Scientist: The target is small ribosomal subunit protein bS6m from Jaculus jaculus.

Target sequence: MPRYELALLLKAMQRPETVAALKRTVEALLDRGAIVRNLESLGERTLPYKISAHSQKHRRAGYFLVDFYAPTTMVDSILDHLSRDTDVVRPTVVKHPLTQEVKECDGIVPVPLQEKLYSTKRSKK

Starting binder: PFSKEELERMFEEFKPKYKRNAEIGVDLMIRDGDPEEGESREELLKFYEEHLEYNFRILVLLQ

Predicted complex (target, then binder):
């Protein structure tokens, strides 16, 4: 069955409001035939840049990860619902990353022998 | 905080709604070819039922 991860950014709010937004999110999932496997809080964090959502700019957000299963066709409906929630700064859904390839940031493989020979001949005559 | 008796009553009210929603989701998965090899409707429903209490706790006890 399809497994997804919802990365949910909630605007910075007091605990009761944050709890209410999480409940609405889980209800939206359950209403669409999803089932939550795990809900994890990553804490309130300062965003690397201001995010504009619902006519406001946000510097801080509460980060939550929701691990869930859902019909493939319901994912867009879930995102649409969450995008309309004024307490949600950004919802993001990705498929479970079991097959995600790790990209090497230094994936360029240098040719050091060729470069050494080149540099030695060129640097000082 | 909720008493044990109140939680049990609330869970019994939650279960029929959840079961209906799970059946819809499972039927959509089957329609769309989402089940992996060996996953039947019954097995998908059992998986949803195994997570039922966790979802209930999120909705009711997350205060």
């Amino acid at each position: 069955m399809p497994r997804y991860e919802l990365a949910l950014l909630l605007k910075a709010m007091q605990r009761p409001e944050t709890v209410a937004a999480l409940k609405r999110t889980v209800e939206a999932l359950l209403d669409r035939g999803a089932i939550v496997r795990n809900l994890e809080s990553l804490g309130e964090r300062t965003l690397p840049y201001k995010i504009s959502a619902h006519s406001q700019k946000h510097r801080r957000a509460g980060y939550f990860l929701v691990d869930f299963y859902a019909p493939t066709t319901m994912v867009d409906s879930i995102l649409d619902h969450l995008s309309r929630d004024t307490d949600v700064v950004r919802p993001t859904v990705v498929k479970h990353p079991l097959t995600q390839e790790v990209k090497e940031c230094d994936g360029i493989v240098p040719v050091p022998l060729q470069e050494k020979l080149y540099s030695t001949k060129r640097s000082k005559k | 905080p909720f008493s044990k008796e109140e939680l049990e009553r609330m869970f019994e009210e939650f279960k029929p709604k959840y079961k209906r929603n799970a059946e819809i989701g499972v039927d959509l998965m089957i329609r769309d070819g989402d089940p992996e090899e060996g996953e039947s409707r019954e097995e998908l429903l059992k998986f949803y039922e195994e997570h039922l209490e966790y979802n209930f706790r999120i909705l009711v006890l997350l205060q």

All structures and binding outcomes here are computed predictions, not measurements.

The first mutant is M29E+Q63L. Binder M29 rests against target M1, P2, A70 and P71, while Q63 grazes target V19 and K23. Is predicted binding better, or not?

Colleague: Not. It's far worse, and the mutant cannot be placed reliably. Putting a charge into the largely nonpolar patch around binder M29 is the likelier cause, though the replacements aren't separated.

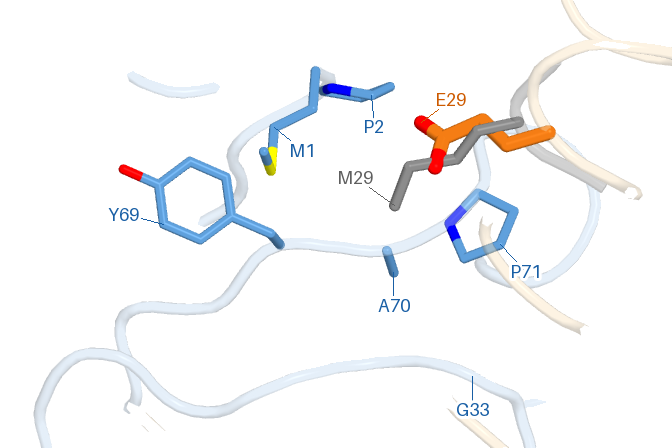
M29E overlaid on the earlier pose near target M1, P2, A70 and P71, with the old side chain gray, the new one orange and target residues blue. Throughout, dashed lines are the polar contacts of just the one model drawn; the text counts only contacts that most of the models share.

Scientist: Binder G25 lies just within reach of target G33 and P71, and E39 hydrogen-bonds to the target's M1 backbone. True or false: with G25Y+E39M, predicted binding falls below the starting design's.

Colleague: True, far below, with no dependable binding arrangement. Tyrosine may not fit where glycine sat, and methionine's side chain cannot replace that hydrogen bond.

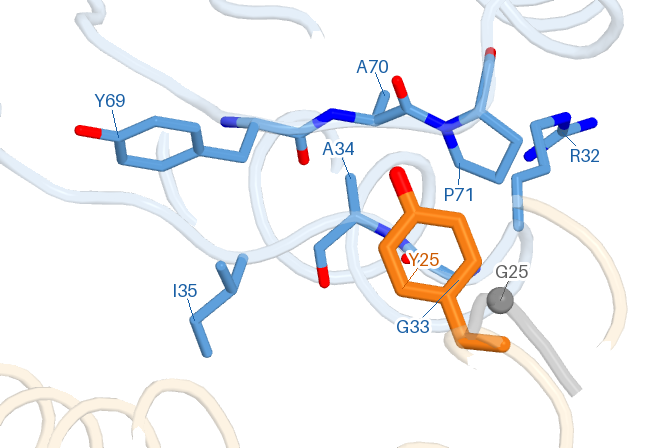
G25Y overlaid on the earlier pose near target G33 and P71.

Scientist: Binder D34 touches target P2 and hydrogen-bonds to T72, including its backbone. Binder I58 meets target V26 and V36. Is D34E+I58L predicted to bind less or more avidly?

Colleague: More avidly, so it becomes the best design so far. E34 keeps the hydrogen bonds and lies closer against target T72, L58 also reaches target L39, and binder L28 gains target T73. Both replacements keep their chemical character, so a snugger fit may explain the gain.

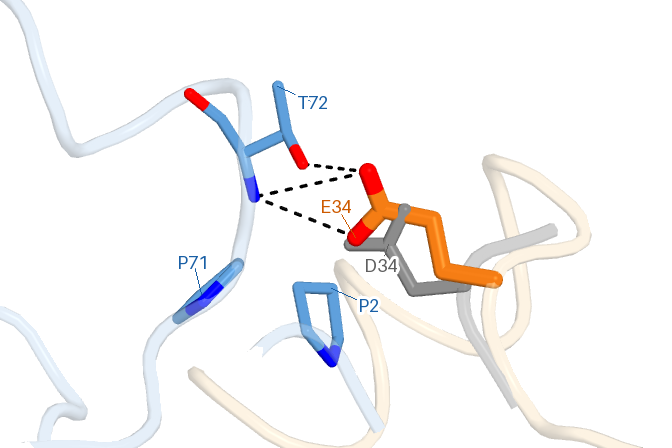
D34E beside target P2, P71 and T72.

Scientist: What verdict would you give G25Y+E39S+L58D? Binder G25 skims target G33 and P71, E39 bonds to target M1, and L58 contacts target V26, V36 and L39.

Colleague: Unfavourable; predicted binding drops sharply, and the placement is uncertain. Aspartate would be poorly solvated among those hydrophobic residues, but G25Y recurs and the E39 side chain is gone again, so blame can't be assigned.

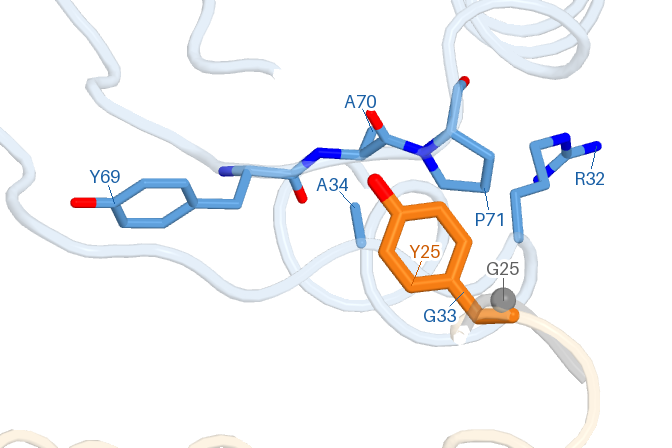
G25Y superposed on the earlier pose by target G33, A70 and P71.

Scientist: Binder E36 brushes target M1, L52 brushes target I35, and L62 nestles against target V19, L22 and K23. Is predicted binding better after E36K+L52E+L62A, or not?

Colleague: Not. It's much worse, with no clear docking position. Alanine probably leaves the patch under binder L62 uncovered, though the charge changes could matter too.

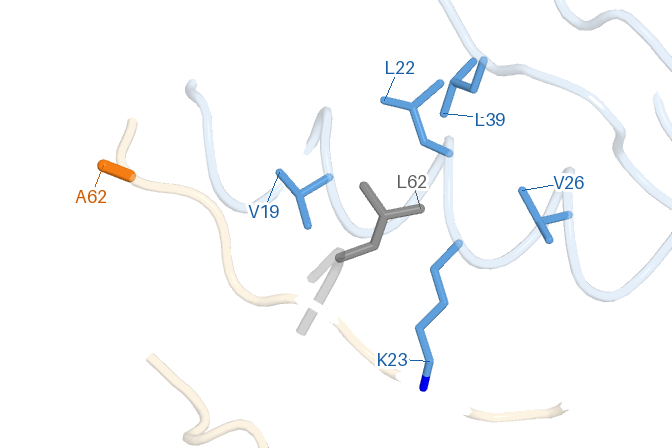
L62A overlaid on the earlier pose near target V19, L22 and K23.

Scientist: Binder Y18 contacts target L30, L28 covers target P71, T73 and M74, and E34 touches target P2 and bonds to T72. True or false: Y18F+L28Y+E34L is predicted to bind less well than the best design so far.

Colleague: True, far less well, and no trustworthy complex emerges. Leucine's side chain cannot hydrogen-bond to target T72, a plausible cause, and tyrosine may crowd position 28.

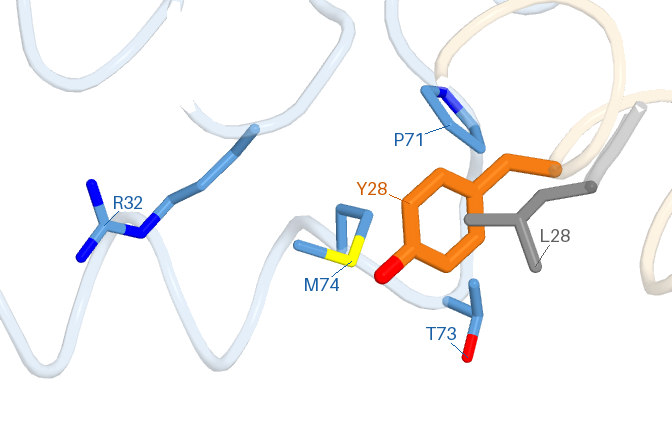
L28Y overlaid on the earlier pose near target P71, T73 and M74.

Scientist: Take L28K+Q63I. Binder L28 sits on target P71, T73 and M74, and Q63 now leans on target K23. Is it predicted to bind less or more avidly?

Colleague: About equally, so the best design so far stays. K28 retains only target M74, while the I63 backbone bonds to target R15. Binder Y48 shifts its hydrogen bond from target G33 to A34 and loses M1, and the binder's L59 backbone bonds to target K23. Gains and losses may cancel.

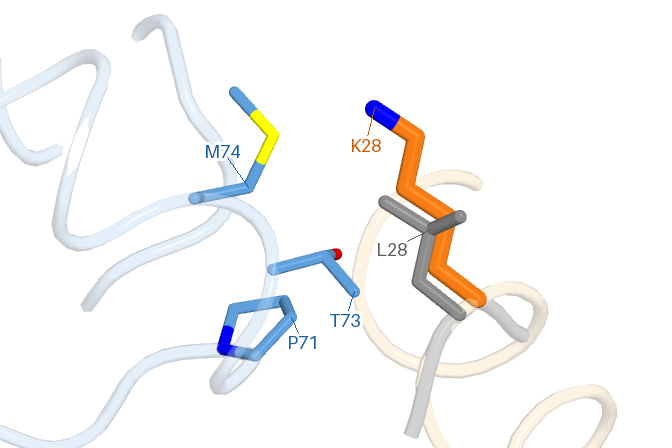
L28K beside target P71, T73 and M74.

Scientist: Binder N21 hydrogen-bonds to the target's L30 backbone and touches D31, and L28 still meets target P71, T73 and M74. Your verdict on N21R+L28Q?

Colleague: Unfavourable; predicted binding goes down. R21 stays against target D31 but loses the backbone bond. Q28 keeps target P71 and bonds to T73 but gives up M74, and binder Y48 leaves target A34. Arginine may be too long to reproduce asparagine's bond.

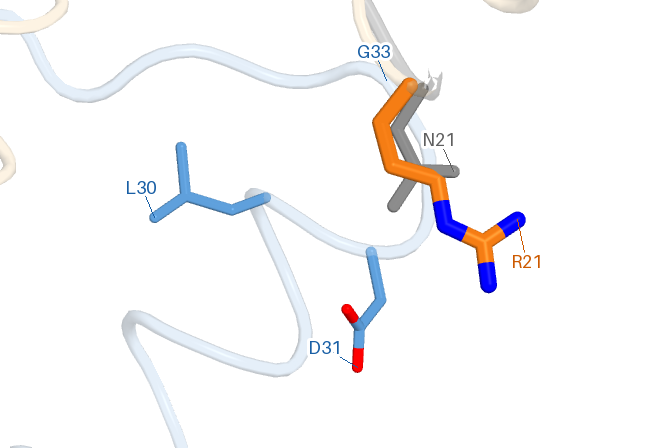
N21R beside target L30, D31 and G33.

Scientist: Binder F47 contacts target M1 and Y69, and L62 contacts target V19, L22 and K23. Is predicted binding better after F47Y+L62F, or not?

Colleague: Not. It's far worse, and where the binder sits is unresolved. Both side chains grow, so crowding is plausible, as is a cost for burying tyrosine's hydroxyl.

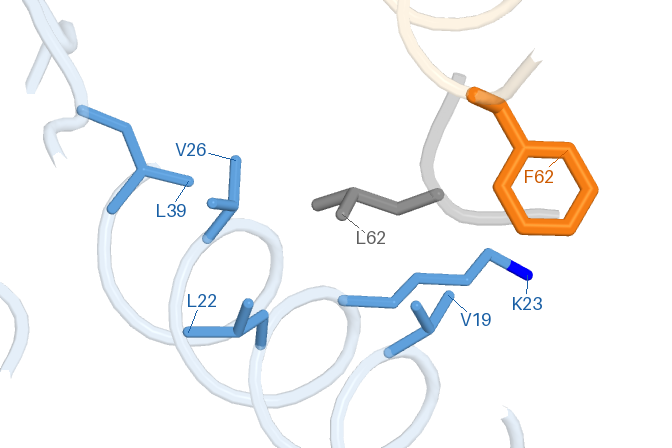
L62F overlaid on the earlier pose near target V19, L22, K23 and V26.

Scientist: Binder Y18 touches target L30, and L28 touches target P71, T73 and M74. Binder N55 lies against target L30, I35 and V36, bonding to the V36 backbone. True or false: Y18M+L28H+N55L weakens predicted binding.

Colleague: True, greatly. M18 keeps target L30, H28 keeps only P71, and L55 meets L30 and V36 without the hydrogen bond. Despite some gains elsewhere, binder F14 loses target L30 and E39 loses its bond to target M1. Leaving the target strand's backbone without a polar partner may contribute.

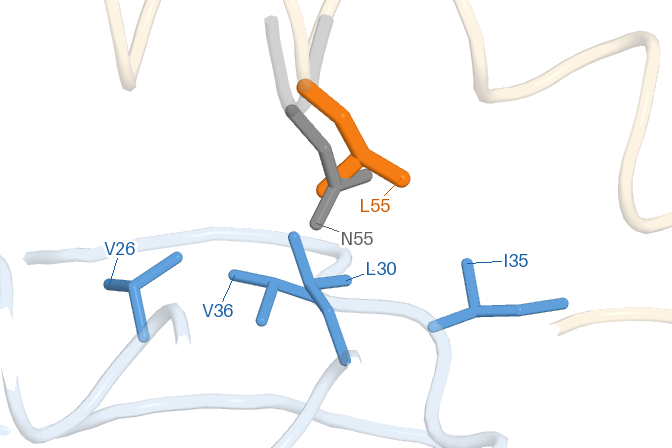
N55L beside target V26, L30, I35 and V36.

Scientist: Binder M29 sits among target M1, P2, A70 and P71, and Y54 lies along target V36, R37 and N38. Is M29R+Y54L predicted to bind less or more avidly?

Colleague: Far less avidly, and in a different orientation. R29 ends up against target Y69 and near the like-charged R37, while L54 makes no lasting contact. As with M29E, a charge probably suits methionine's patch poorly, though losing tyrosine's broad face may also count.

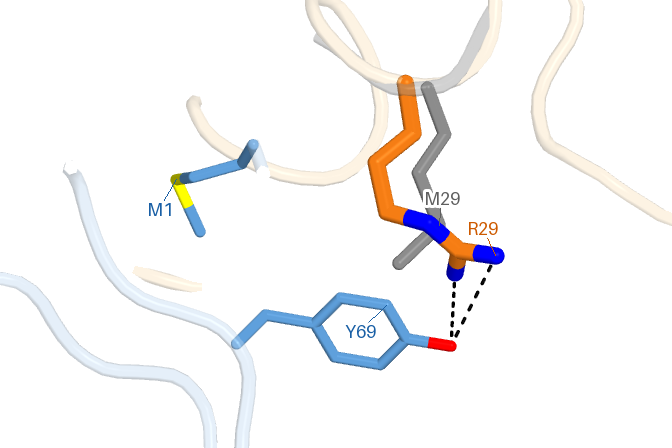
M29R near target M1 and Y69, with the old binder laid onto the new pose.

Scientist: What verdict would you give L44N+N55H+L62A? Binder L44 touches target M1, N55 bonds to target V36 beside L30 and I35, and L62 covers target V19, L22 and K23.

Colleague: Unfavourable; predicted binding falls steeply, with no settled arrangement. Losing both leucines removes hydrophobic cover at separate sites, which could be enough whatever histidine does.

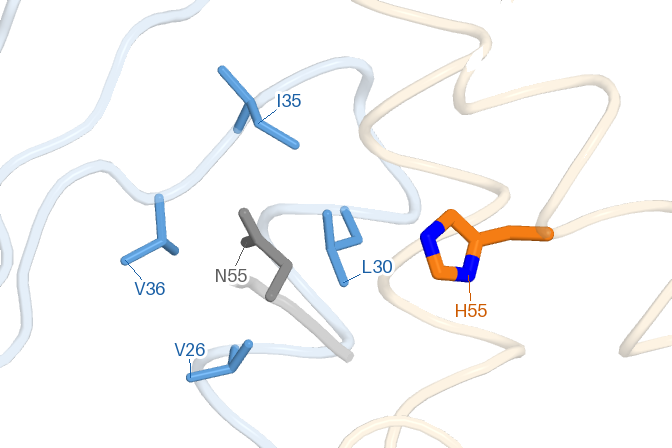
N55H overlaid on the earlier pose near target L30, I35 and V36.

Scientist: Binder D32 only skims target T73, E34 touches target P2 and bonds to T72, and N55 bonds to target V36. Is predicted binding better after D32S+E34R+N55H, or not?

Colleague: Not. It's much worse. S32 bonds to target T73 and H55 preserves asparagine's contacts, but R34 loses its hold on the target, and binder N21 lets go of target L30 and D31. That points toward E34R, since arginine cannot accept hydrogen bonds as a carboxylate does.

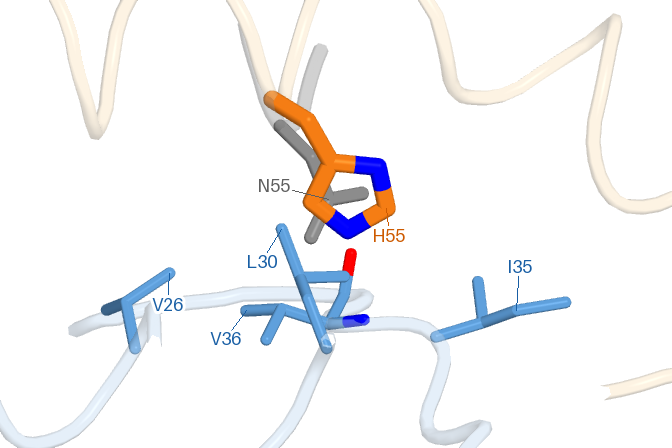
N55H beside target V26, L30, I35 and V36.

Scientist: Binder R31 makes marginal contact with target T73, as L52 does with target I35. True or false: with R31I+L52F, the binder is no longer predicted to bind as well.

Colleague: True; it does far worse and can't be positioned with confidence. Such faint contacts don't explain the loss.

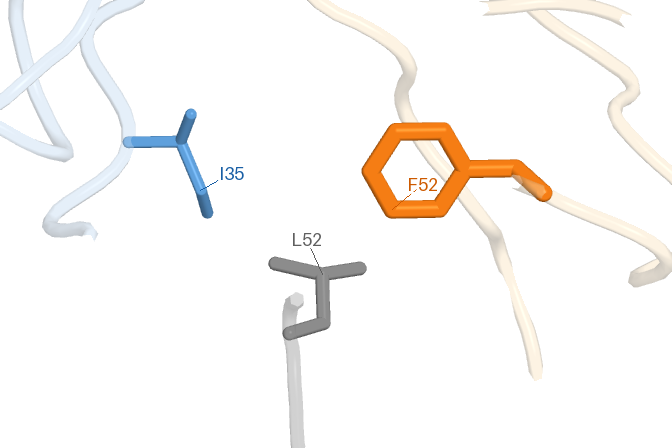
L52F overlaid on the earlier pose near target I35.

Scientist: Consider Y18I+L28H+N55W. Binder Y18 meets target L30, L28 meets target P71, T73 and M74, and N55 bonds to target V36. Less or more avid, as predicted?

Colleague: Much less avid, with no reliable placement. Tryptophan is probably too bulky for asparagine's spot among target L30, I35 and V36, although the other replacements may share responsibility.

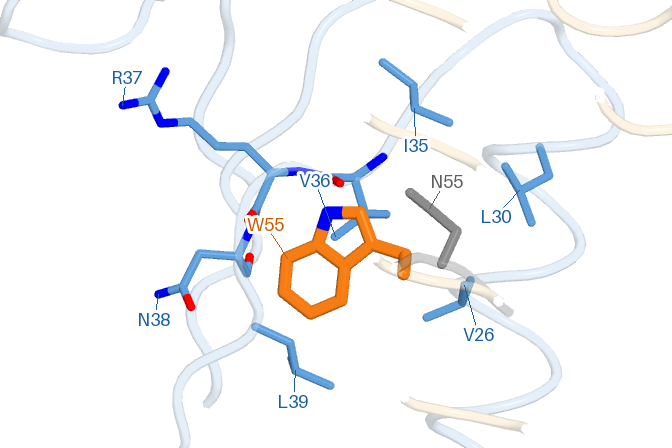
N55W overlaid on the earlier pose near target V26, L30, I35 and V36.

Scientist: Binder Y18 rests on target L30, E34 touches target P2 and bonds to T72, and F47 contacts target M1 and Y69. Your verdict on Y18W+E34D+F47M?

Colleague: Favourable; predicted binding goes up, making this the best design so far. W18 spans target L30 and I35, while D34 and M47 keep their predecessors' contacts. Binder L59 gains target L30, though N21, Y48 and N55 lose contact with target D31, A34 and I35 respectively. The larger ring may cover the hydrophobic surface better, but its effect isn't isolated. Evidently either acid can serve at 34.

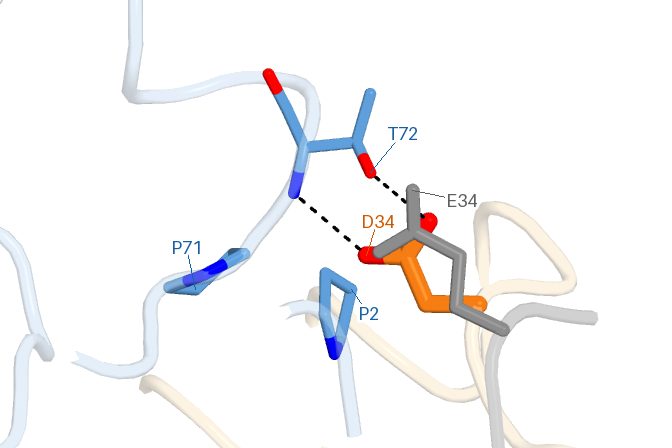
E34D beside target P2, P71 and T72.

Scientist: Binder M29 now touches target M1, A70 and P71, and L62 touches target V19 and K23. Is predicted binding better after M29F+L62I, or not?

Colleague: Not. It's worse. F29 contacts target M1 and P2 but misses A70 and P71. I62 adds target L22, and the binder's Q63 backbone bonds to target R15. A rigid ring may fit position 29 less well than flexible methionine, so hydrophobicity alone seems insufficient.

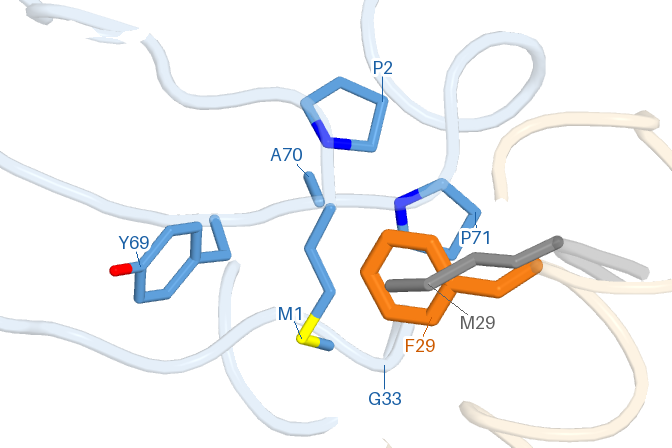
M29F beside target M1, P2, A70 and P71.

Scientist: Neither binder E37, in the loop, nor L61, in the second helix, makes sustained contact with the target. True or false: E37P+L61A lowers predicted binding.

Colleague: False; it is predicted to bind better and becomes the best design so far. Neither new residue engages the target, so contacts don't explain it. Proline might stiffen the loop, but that is conjecture.

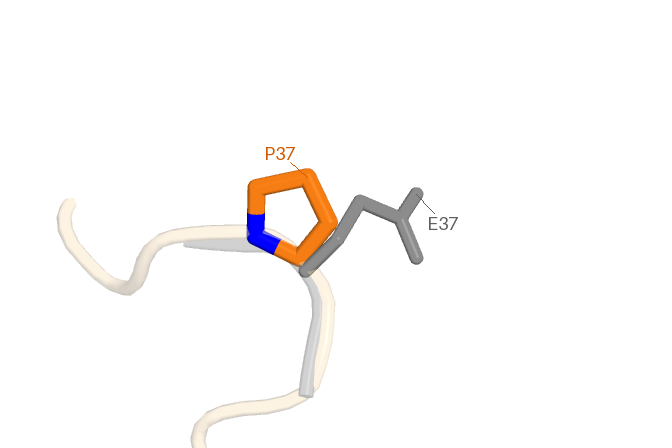
E37P, with no target residue close enough to be drawn.

Scientist: Which design is best overall?

Colleague: That one, carrying Y18W, E37P, F47M, I58L and L61A, with position 34 back at aspartate. Its interface is confidently modelled, and its predicted binding is far better than the starting design's.

Final binder: PFSKEELERMFEEFKPKWKRNAEIGVDLMIRDGDPEPGESREELLKMYEEHLEYNFRLLVALQ

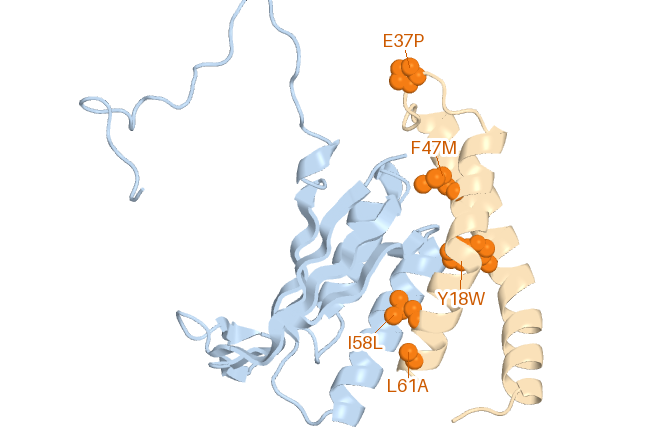
The whole final complex, with the target pale blue, the binder pale orange and side chains differing from the start as orange spheres.

Scientist: So what does this target want from a binder?

Colleague: The predictions favor close-fitting hydrophobic cover with well-placed hydrogen bonds. Binder F14 and W18 cover target L30, and L58, L59 and L62 cover the patch around target V19, L22, V26 and L39. Flexible M29 fits target M1, A70 and P71, with binder L44, M47 and Y48 also surrounding M1, while binder Y54 lies along target V36 to N38.

On the polar side, they favor an acid at binder 34 for target T72, and retaining binder N21, E39, Y48 and N55 for the backbones of target L30, M1, G33 and V36 respectively. Binder 28 and 63 appear more tolerant.

Mutants fare worse in prediction when they carry a charge at 29 or 58, a ring at 25 or 29, a nonacidic residue at 34, leucine or tryptophan at 55, or alanine or phenylalanine at 62. Every replacement comes with others, so these preferences remain inferences.